# An antibody Fv against the carbamoyl-phosphate synthase small chain

The binder covered a mostly helical surface, where aspartates and glutamates surrounded patches of hydrophobic side chains. The target was the carbamoyl-phosphate synthase small chain from Desulfovibrionaceae, possibly just one domain of it. All structures and effects of sequence changes were inferred by computation, not measured.

Target sequence: MAADERAELQSLSRDELLDVFEGGLFELVTEGKEYSDLLEMTLALGIKSFMRDKLAGLDSEELIEMFLDSERVVVELVDYAAEQGLLDEE

Starting Fv: VH: DVQLQQSGAELVRPGASVKLSCKASGYLFRFFSMHWVKQTPVHGLEWIGAISPRYGRTAYSQKFKGKATKTADKSSSTAYMELRSLTSEDSAVYYCTIKQGRDYMLQYWGQGTLVTVSS VL: DIVMTQSPKSMSMSVGERVTLSCKASENILDVLSWYQQKPEQSPKLLIYGASNRLTGVPDRFTGSGSATDFTLTLSSVQAEDLADYYCGQIVSRRLTFGAGTKLELK

Structure prediction before any mutation:
């Protein structure tokens, strides 16, 4: 249940939450599929960049709320990619 | 108090299989990926693969696809790795380690399991 | 896979000398680089993460530096207890690769 998962996430340190969030973002972006090593590296680096730029100012409760709301996460990722110029060309 | 306790040393014959275990404690097992690393004097530390207990996803080094199979039992907080069709090249120390906390680091390692393949 | 290349393979030093170990990545890995120390019959021990951050308890004589593809680990004054194998590793994605290691020996 989401309530049980929330309680577990609340027991994590902020650094642990960021690690869990990073893994969740990777699963979201890849949709569980395997890609070439270079593409997976590129996606992973993009995710780390997103986390450093957009999540650094969030406290643990804000991170948990974002983690549990996958639709919000997708919007934030798309907005970030647009900010970086990744959606307009190629 | 994170601990990774690995199964004991194995002496096995060529062609056999072996299943190694890594029992985790002191953290929420399902949230963090478990990695397996092989060590030999010739090649040093070599990554074998990883498993994410939360998502059931695995990743393997290309070299170890077909050689290694990883599973995780969330109820016992134990990760397993089976090595198949053993040869002398599989003789090594095998470690489990987790990515937990800050990005870019593997702070916690098991004590290692020595596998010796001899005819 | 991303290839990590370490140099030198081995090095003999006297106590108190400055040591610099090199690690080069085949691809830009930003600062996603860790350094590990391993003594005989022990598991690897994390020293440096994120290229330059010392793990709590690691002596300040260990300094990591570099970014993108070129990284170094510097010991400002080698002590006898620093004799070990040193590995660099990257974990940019779910895939982890290590250098072949550098053995540090005392003369």
């Amino acid at each position: 249940m989401a309530a049980d998962e929330r309680a577990e996430l609340q027991s994590l340190s902020r650094d642990e939450l960021l690690d869990v969030f990073e893994g969740g973002l990777f699963e979201l972006v890849t949709e569980g599929k395997e890609y070439s090593d270079l593409l997976e590296m590129t996606l992973a680096l993009g995710i780390k960049s997103f986390m450093r730029d957009k999540l650094a100012g969030l406290d643990s409760e804000e991170l948990i709320e974002m983690f549990l709301d996958s639709e919000r996460v997708v919007v934030e990722l798309v907005d970030y990619a647009a900010e970086q110029g990744l959606l307009d060309e190629e | 108090d994170v601990q990774l306790q690995q199964s004991g040393a194995e002496l096995v014959r060529p062609g056999a299989s072996v299943k190694l275990s890594c029992k985790a404690s002191g953290y929420l097992f399902r949230f963090f990926s478990m990695h397996w690393v092989k060590q030999t004097p010739v090649h040093g530390l070599e990554w074998i693969g990883a498993i994410s207990p939360r998502y059931g996803r695995t990743a393997y080094s290309q070299k170890f696809k077909g050689k290694a199979t990883k599973t995780a039992d969330k109820s016992s907080s134990t990760a397993y790795m089976e090595l198949r069709s053993l040869t002398s090249e599989d003789s090594a120390v095998y470690y489990c380690t987790i990515k937990q906390g800050r990005d870019y680091m593997l702070q916690y390692w098991g004590q290692g399991t020595l596998v010796t393949v001899s005819s | 896979d991303i290839v990590m290349t370490q140099s030198p393979k081995s090095m003999s030093m006297s106590v108190g000398e400055r040591v610099t170990l090199s690690c080069k990545a085949s691809e830009n890995i930003l600062d996603v680089l860790s350094w590990y120390q391993q003594k005989p019959e022990q598991s690897p021990k994390l020293l440096i993460y994120g290229a330059s951050n010392r793990l709590t308890g690691v002596p300040d004589r260990f300094t990591g530096s570099g970014s993108a593809t070129d990284f170094t680990l510097t010991l400002s004054s080698v002590q006898a207890e620093d004799l070990a194998d040193y590995y660099c590793g990257q974990i940019v994605s779910r895939r982890l690769t290590f250098g072949a290691g550098t053995k540090l020996e005392l003369k």

HC and LC mark the binder's heavy and light chains, each numbered sequentially rather than by an antibody scheme. Each trial was compared with the parent, the best design up to that point.

## The HC loops and LC position 95

Trial 1 combined HC F32I and Y55F. F32 had rested against target D19 and V20, and Y55 against target G24 and E27. Modelled with the target, the variant seemed about as good a binder, and the parent stayed. I32 only grazed V20 and F55 lost steady contact, but gains elsewhere, including a salt bridge from HC R30 to target E5, may have compensated.

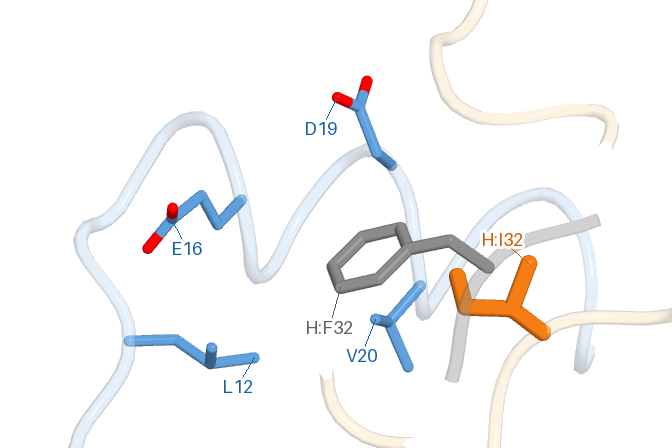
HC F32I beside target L12, E16, D19 and V20, with the old side chain gray, the new one orange and target residues blue. Each close-up shows one of several predicted models, with close polar atoms joined by dashes; the text goes by what most predictions agree on, which may be fewer bonds.

Trial 2 paired HC K99E, at a position without steady target contact, with HC Y104F, whose tyrosine lay against target K48. The pair made the binder less sticky in the prediction and was dropped. F104 touched target A44 and K48, E99 made no lasting contact, and LC R94 lost its salt bridge to target E40. Swapping a positive charge for a negative one may have been unfavorable near so acidic a surface.

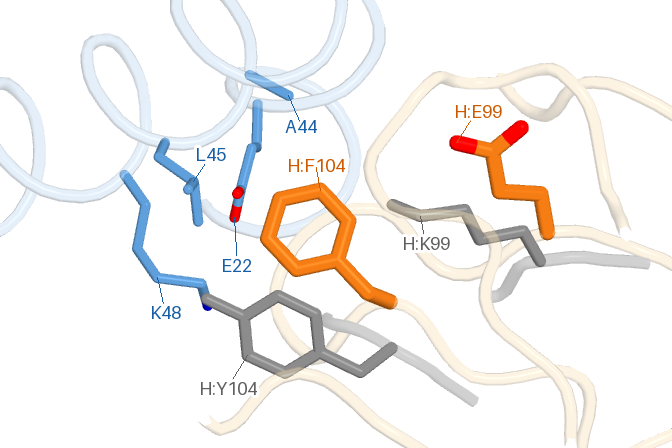
HC Y104F and K99E with target E22, A44, L45 and K48, the old binder overlaid on the new pose.

Trial 3 made HC R54F and LC R95Y. R54 had formed a salt bridge with target E5 and touched F67, while R95 paired with target D37. Predicted affinity fell steeply, so neither was kept. The variant could not be placed reliably on the target, which left the loss of charge pairing a plausible but unconfirmed cause.

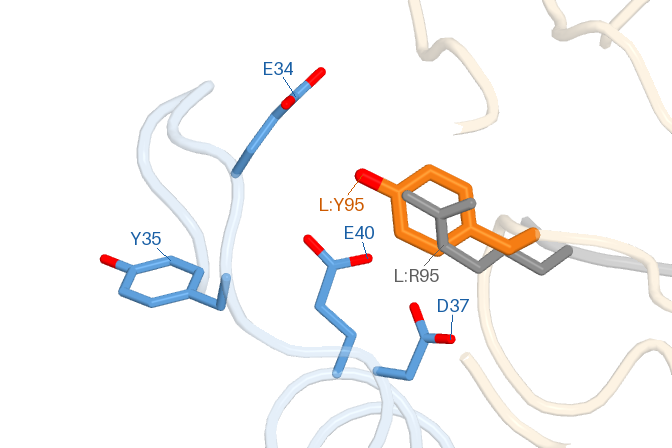
LC R95Y with target E34, Y35, D37 and E40.

Trial 4 tried HC F31R and F32Y. F31 had nestled among target E5, E8, L9 and V20, with F32 beside D19 and V20. Predicted engagement waned, and the parent stood. Y32 hydrogen-bonded to D19, while R31 formed a salt bridge with target E16 but left E5, E8 and L9. The new charge pair probably did not repay the lost aromatic packing.

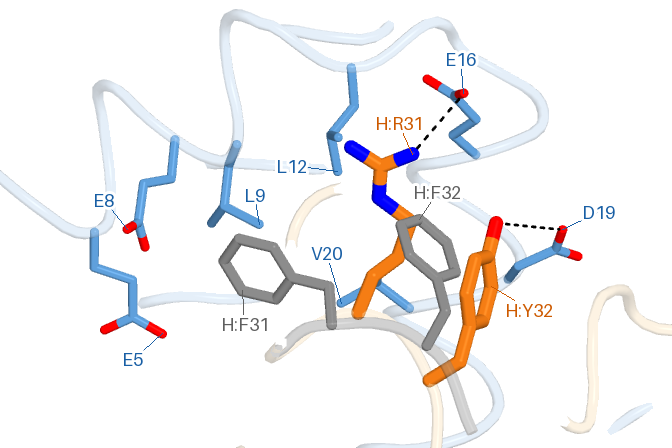
HC F31R and F32Y among target E5, E8, L9, L12, E16, D19 and V20.

Trial 5 again replaced the ring beside target D19 and V20 through HC F32Y, now with HC S52N, whose serine had no stable contact. The modelled variant was seemingly a stronger binder and became the parent. Y32 kept both neighbors and hydrogen-bonded to D19, N52 reached target E27, and HC F31 gained target F67. Tyrosine plausibly suited this spot by offering a ring to the valine and a hydroxyl to the carboxylate, though its share of the gain was not isolated.

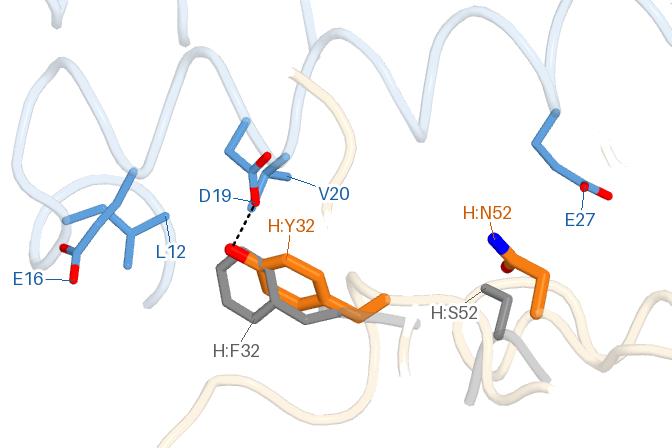
HC F32Y and S52N with target L12, E16, D19, V20 and E27.

## CDR-L3 and CDR-H3

Trial 6 combined HC Q107M, which had no steady target contact, with LC R94E. R94 had touched target F26, hydrogen-bonded to the K33 backbone and formed a salt bridge with E40. The substitutions lowered predicted stickiness and were discarded. M107 stayed clear of the target, and E94 retained only F26. A carboxylate was presumably a poor replacement for E40's positive partner.

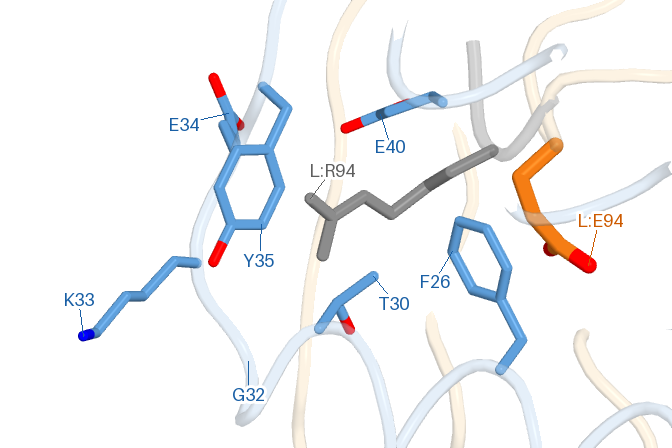
LC R94E with target F26, T30, G32, K33, E34, Y35 and E40.

Trial 7 made HC R102I and LC V92E. R102 had paired with target D15, lain along L18 and D19, and made backbone hydrogen bonds to D19 and K48. V92 had sat against target M41 and L45. Expected affinity dropped sharply, and the parent was retained. I102 kept the backbone bonds and touched target M51 but lost D15, while E92 lay against M41 and A44. Both the missing salt bridge and a charge on a hydrophobic patch could have hurt.

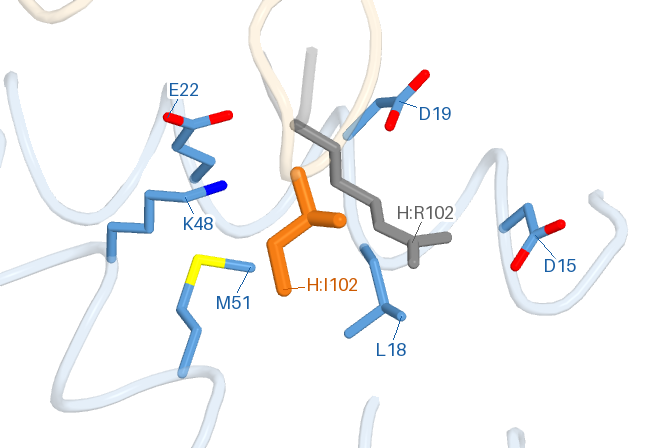
HC R102I with target D15, L18, D19, E22, K48 and M51.

Trial 8 tested HC G101P and LC R95K. The G101 backbone had hydrogen-bonded to target D19, and R95 had a salt bridge to target D37. Modelled engagement persisted about unchanged, so the parent stayed. Proline, which lacks an amide hydrogen, gave up that bond but settled against target E22 and G23, perhaps an even trade. K95 preserved the salt bridge.

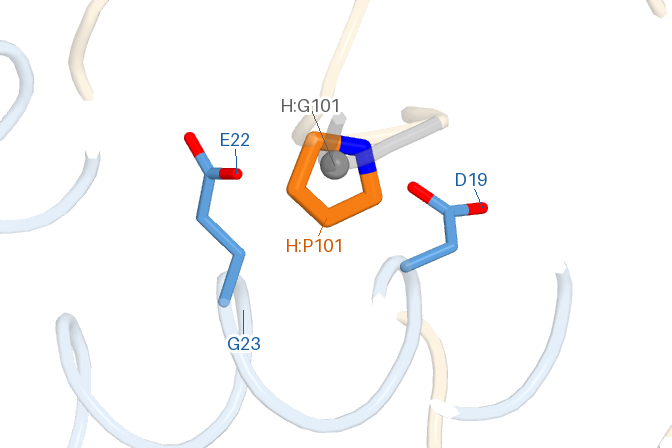
HC G101P with target D19, E22 and G23.

## CDR-H1 and the other loops around the site

Trial 9 paired HC R30F with HC D103Q. R30 had formed salt bridges with target E5 and E8, whereas D103 only brushed target D19. In the model this was a much weaker binder, and it was set aside. F30 still touched E5, HC F31 lost E8, and Q103 remained marginal. Losing the positive charge between the glutamates was the likelier cause.

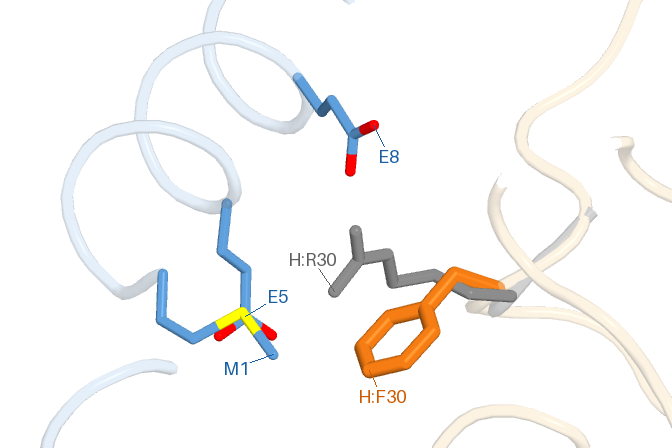
HC R30F with target M1, E5 and E8.

Trial 10 introduced HC Y104R and LC S93T. Y104 had hydrogen-bonded to target E22 and the A44 backbone and leaned on K48, while S93 touched target E40. Together they made the binder stickier in the prediction, giving a new parent. R104 only skimmed target E22, F26 and A44, but T93 reached D37 as well as E40, and LC R94 gained target T30. Better seating of CDR-L3 or the added positive charge may have helped; the contacts did not settle which.

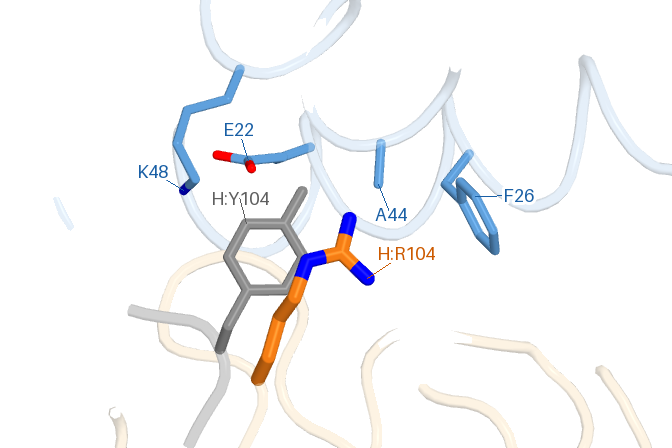
HC Y104R with target E22, F26, A44 and K48.

Trial 11 made HC R30I and F31Y. R30 had been bridging target E5 and E8, and F31 touched those along with L9, V20 and F67. Computed affinity slipped, and neither was carried forward. Y31 kept most of the packing and hydrogen-bonded to both glutamates, but I30 hardly reached them. Neutral hydrogen bonds apparently did not replace the salt bridges.

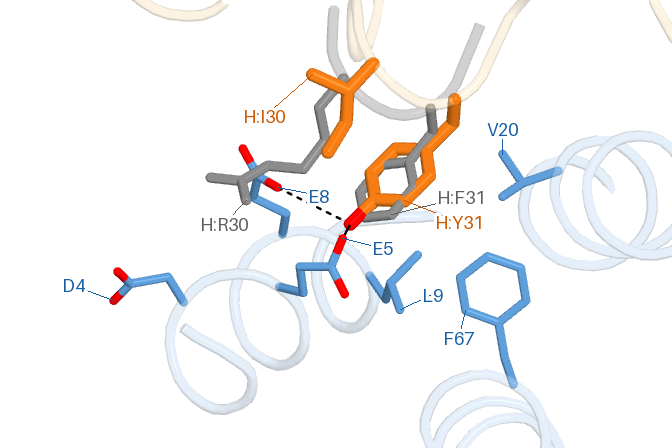
HC F31Y and R30I with target D4, E5, E8, L9, V20 and F67.

Trial 12 combined HC L28I with LC R95K. L28 had rested on target E8 and L12, and R95 now paired with both target D37 and E40. Predicted engagement weakened, leaving the parent in place. I28 lost L12, and K95, unlike in trial 8, held no steady contact. Isoleucine's branching or lysine's shorter reach could have been responsible.

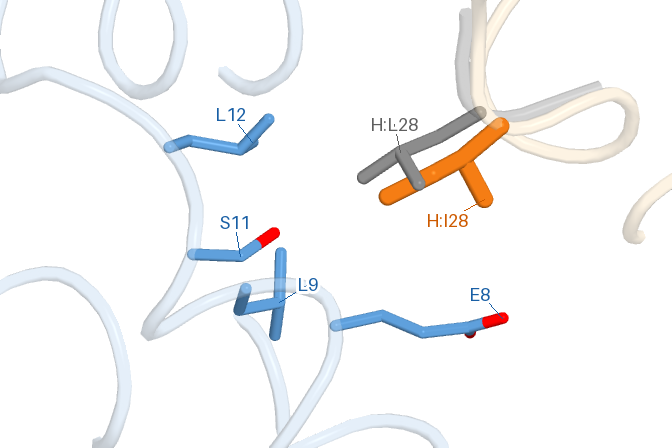
HC L28I with target E8, L9, S11 and L12.

Trial 13 put HC R30D in place of the arginine bridging target E5 and E8, and added LC E27T, whose glutamate had sat near the like-charged target D37. The modelled variant appeared far weaker and was dropped. T27 made no steady contact, removing that close approach, but D30 now faced target E8. Repulsion in place of salt bridges probably outweighed any relief.

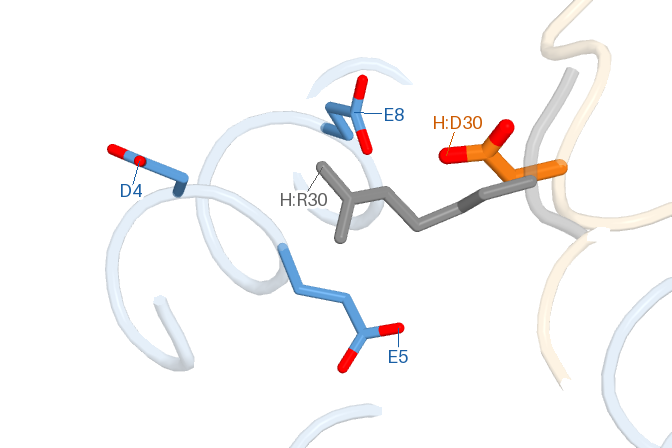
HC R30D from trial 13 with target D4, E5 and E8.

Trial 14 repeated HC R30D at the E5 and E8 site, this time with HC D103V, where the aspartate had grazed target D19. The pair left the binder far less sticky in the prediction, and the parent held. D30 again sat near E8, and V103 stayed peripheral. Similar losses with different partners pointed to R30D as the main cause.

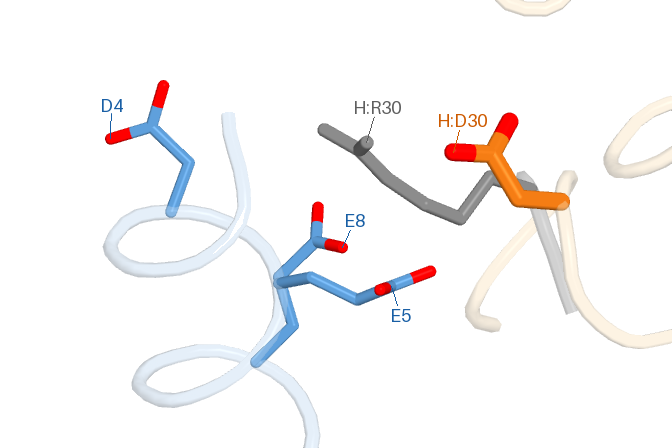
HC R30D from trial 14 with target D4, E5 and E8.

## Target F26 and the edges of the site

Trial 15 made HC R104N and LC R94V. R104 had lightly touched target E22, F26 and A44. R94 had lain against target F26 and T30, bonded to the T30 and K33 backbones, and paired with E40. Expected affinity declined, so both were discarded. N104 just brushed target K48, and V94 kept only a backbone hydrogen bond to E40. Valine probably lacked the length and charge this site favored.

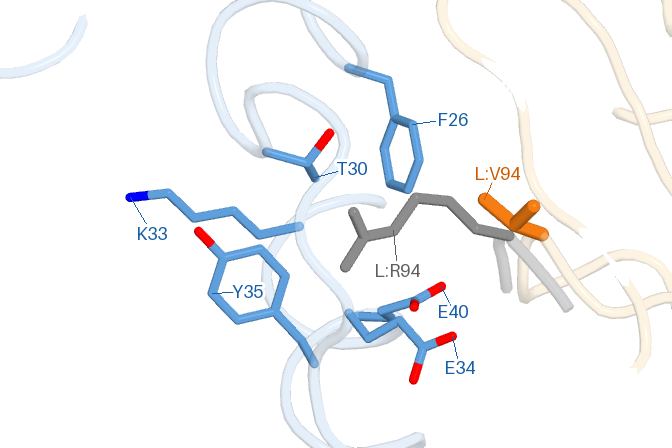
LC R94V with target F26, T30, K33, E34, Y35 and E40.

Trial 16 paired HC L28P, at the position touching target E8 and L12, with LC I91A, which had no steady target contact. Predicted engagement intensified, and the variant became the parent. P28 kept both contacts, while A91 made none. HC R104 settled against target F26, and the backbones of LC D1 and I2 hydrogen-bonded to target D37, although LC R95 lost its bridge there. Proline may have stiffened CDR-H1, or alanine may have let the neighboring loops shift.

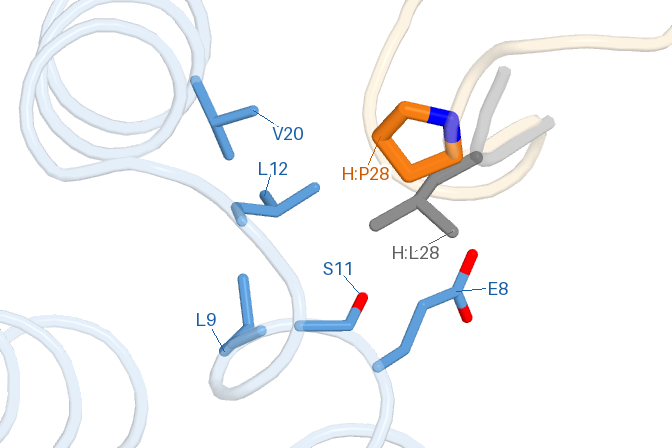
HC L28P with target E8, L9, S11, L12 and V20.

## The whole interface

The trial 16 design was the best overall, with a confidently modelled interface and far better predicted binding than the start. It carried HC L28P, F32Y, S52N and Y104R, plus LC I91A and S93T.

Final Fv: VH: DVQLQQSGAELVRPGASVKLSCKASGYPFRFYSMHWVKQTPVHGLEWIGAINPRYGRTAYSQKFKGKATKTADKSSSTAYMELRSLTSEDSAVYYCTIKQGRDRMLQYWGQGTLVTVSS VL: DIVMTQSPKSMSMSVGERVTLSCKASENILDVLSWYQQKPEQSPKLLIYGASNRLTGVPDRFTGSGSATDFTLTLSSVQAEDLADYYCGQAVTRRLTFGAGTKLELK

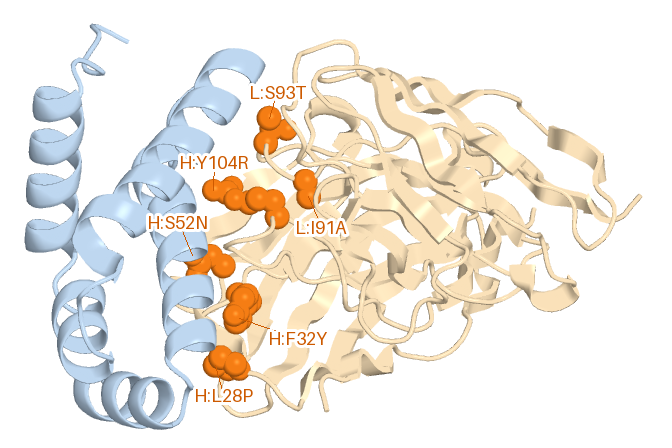
The final complex, with the target pale blue, the binder pale orange and side chains changed from the start as orange spheres.

Because substitutions came in pairs, individual credit remained an inference. The predictions favored arginines facing the target's acids: HC R30 at E5 and E8, HC R54 at E5, HC R102 at D15, and LC R94 at E40. The evidence was strongest for HC R30, since every variant replacing it fared worse.

Between those charges, they favored shape-matched packing: HC F31 against target L9, V20 and F67, HC P28 against L12, and LC V92 against M41. HC Y32 supplied both a ring for target V20 and a hydrogen bond to D19. Small polar side chains at HC 52 and LC 93 suited target E27 and the D37/E40 pair, while HC R104 lay against F26.

The predictions argued against acids at HC 30 or LC 92 and 94, against trading the salt-bridging arginines for hydrophobic residues, and against giving up the ring at HC 31 for an extra charge.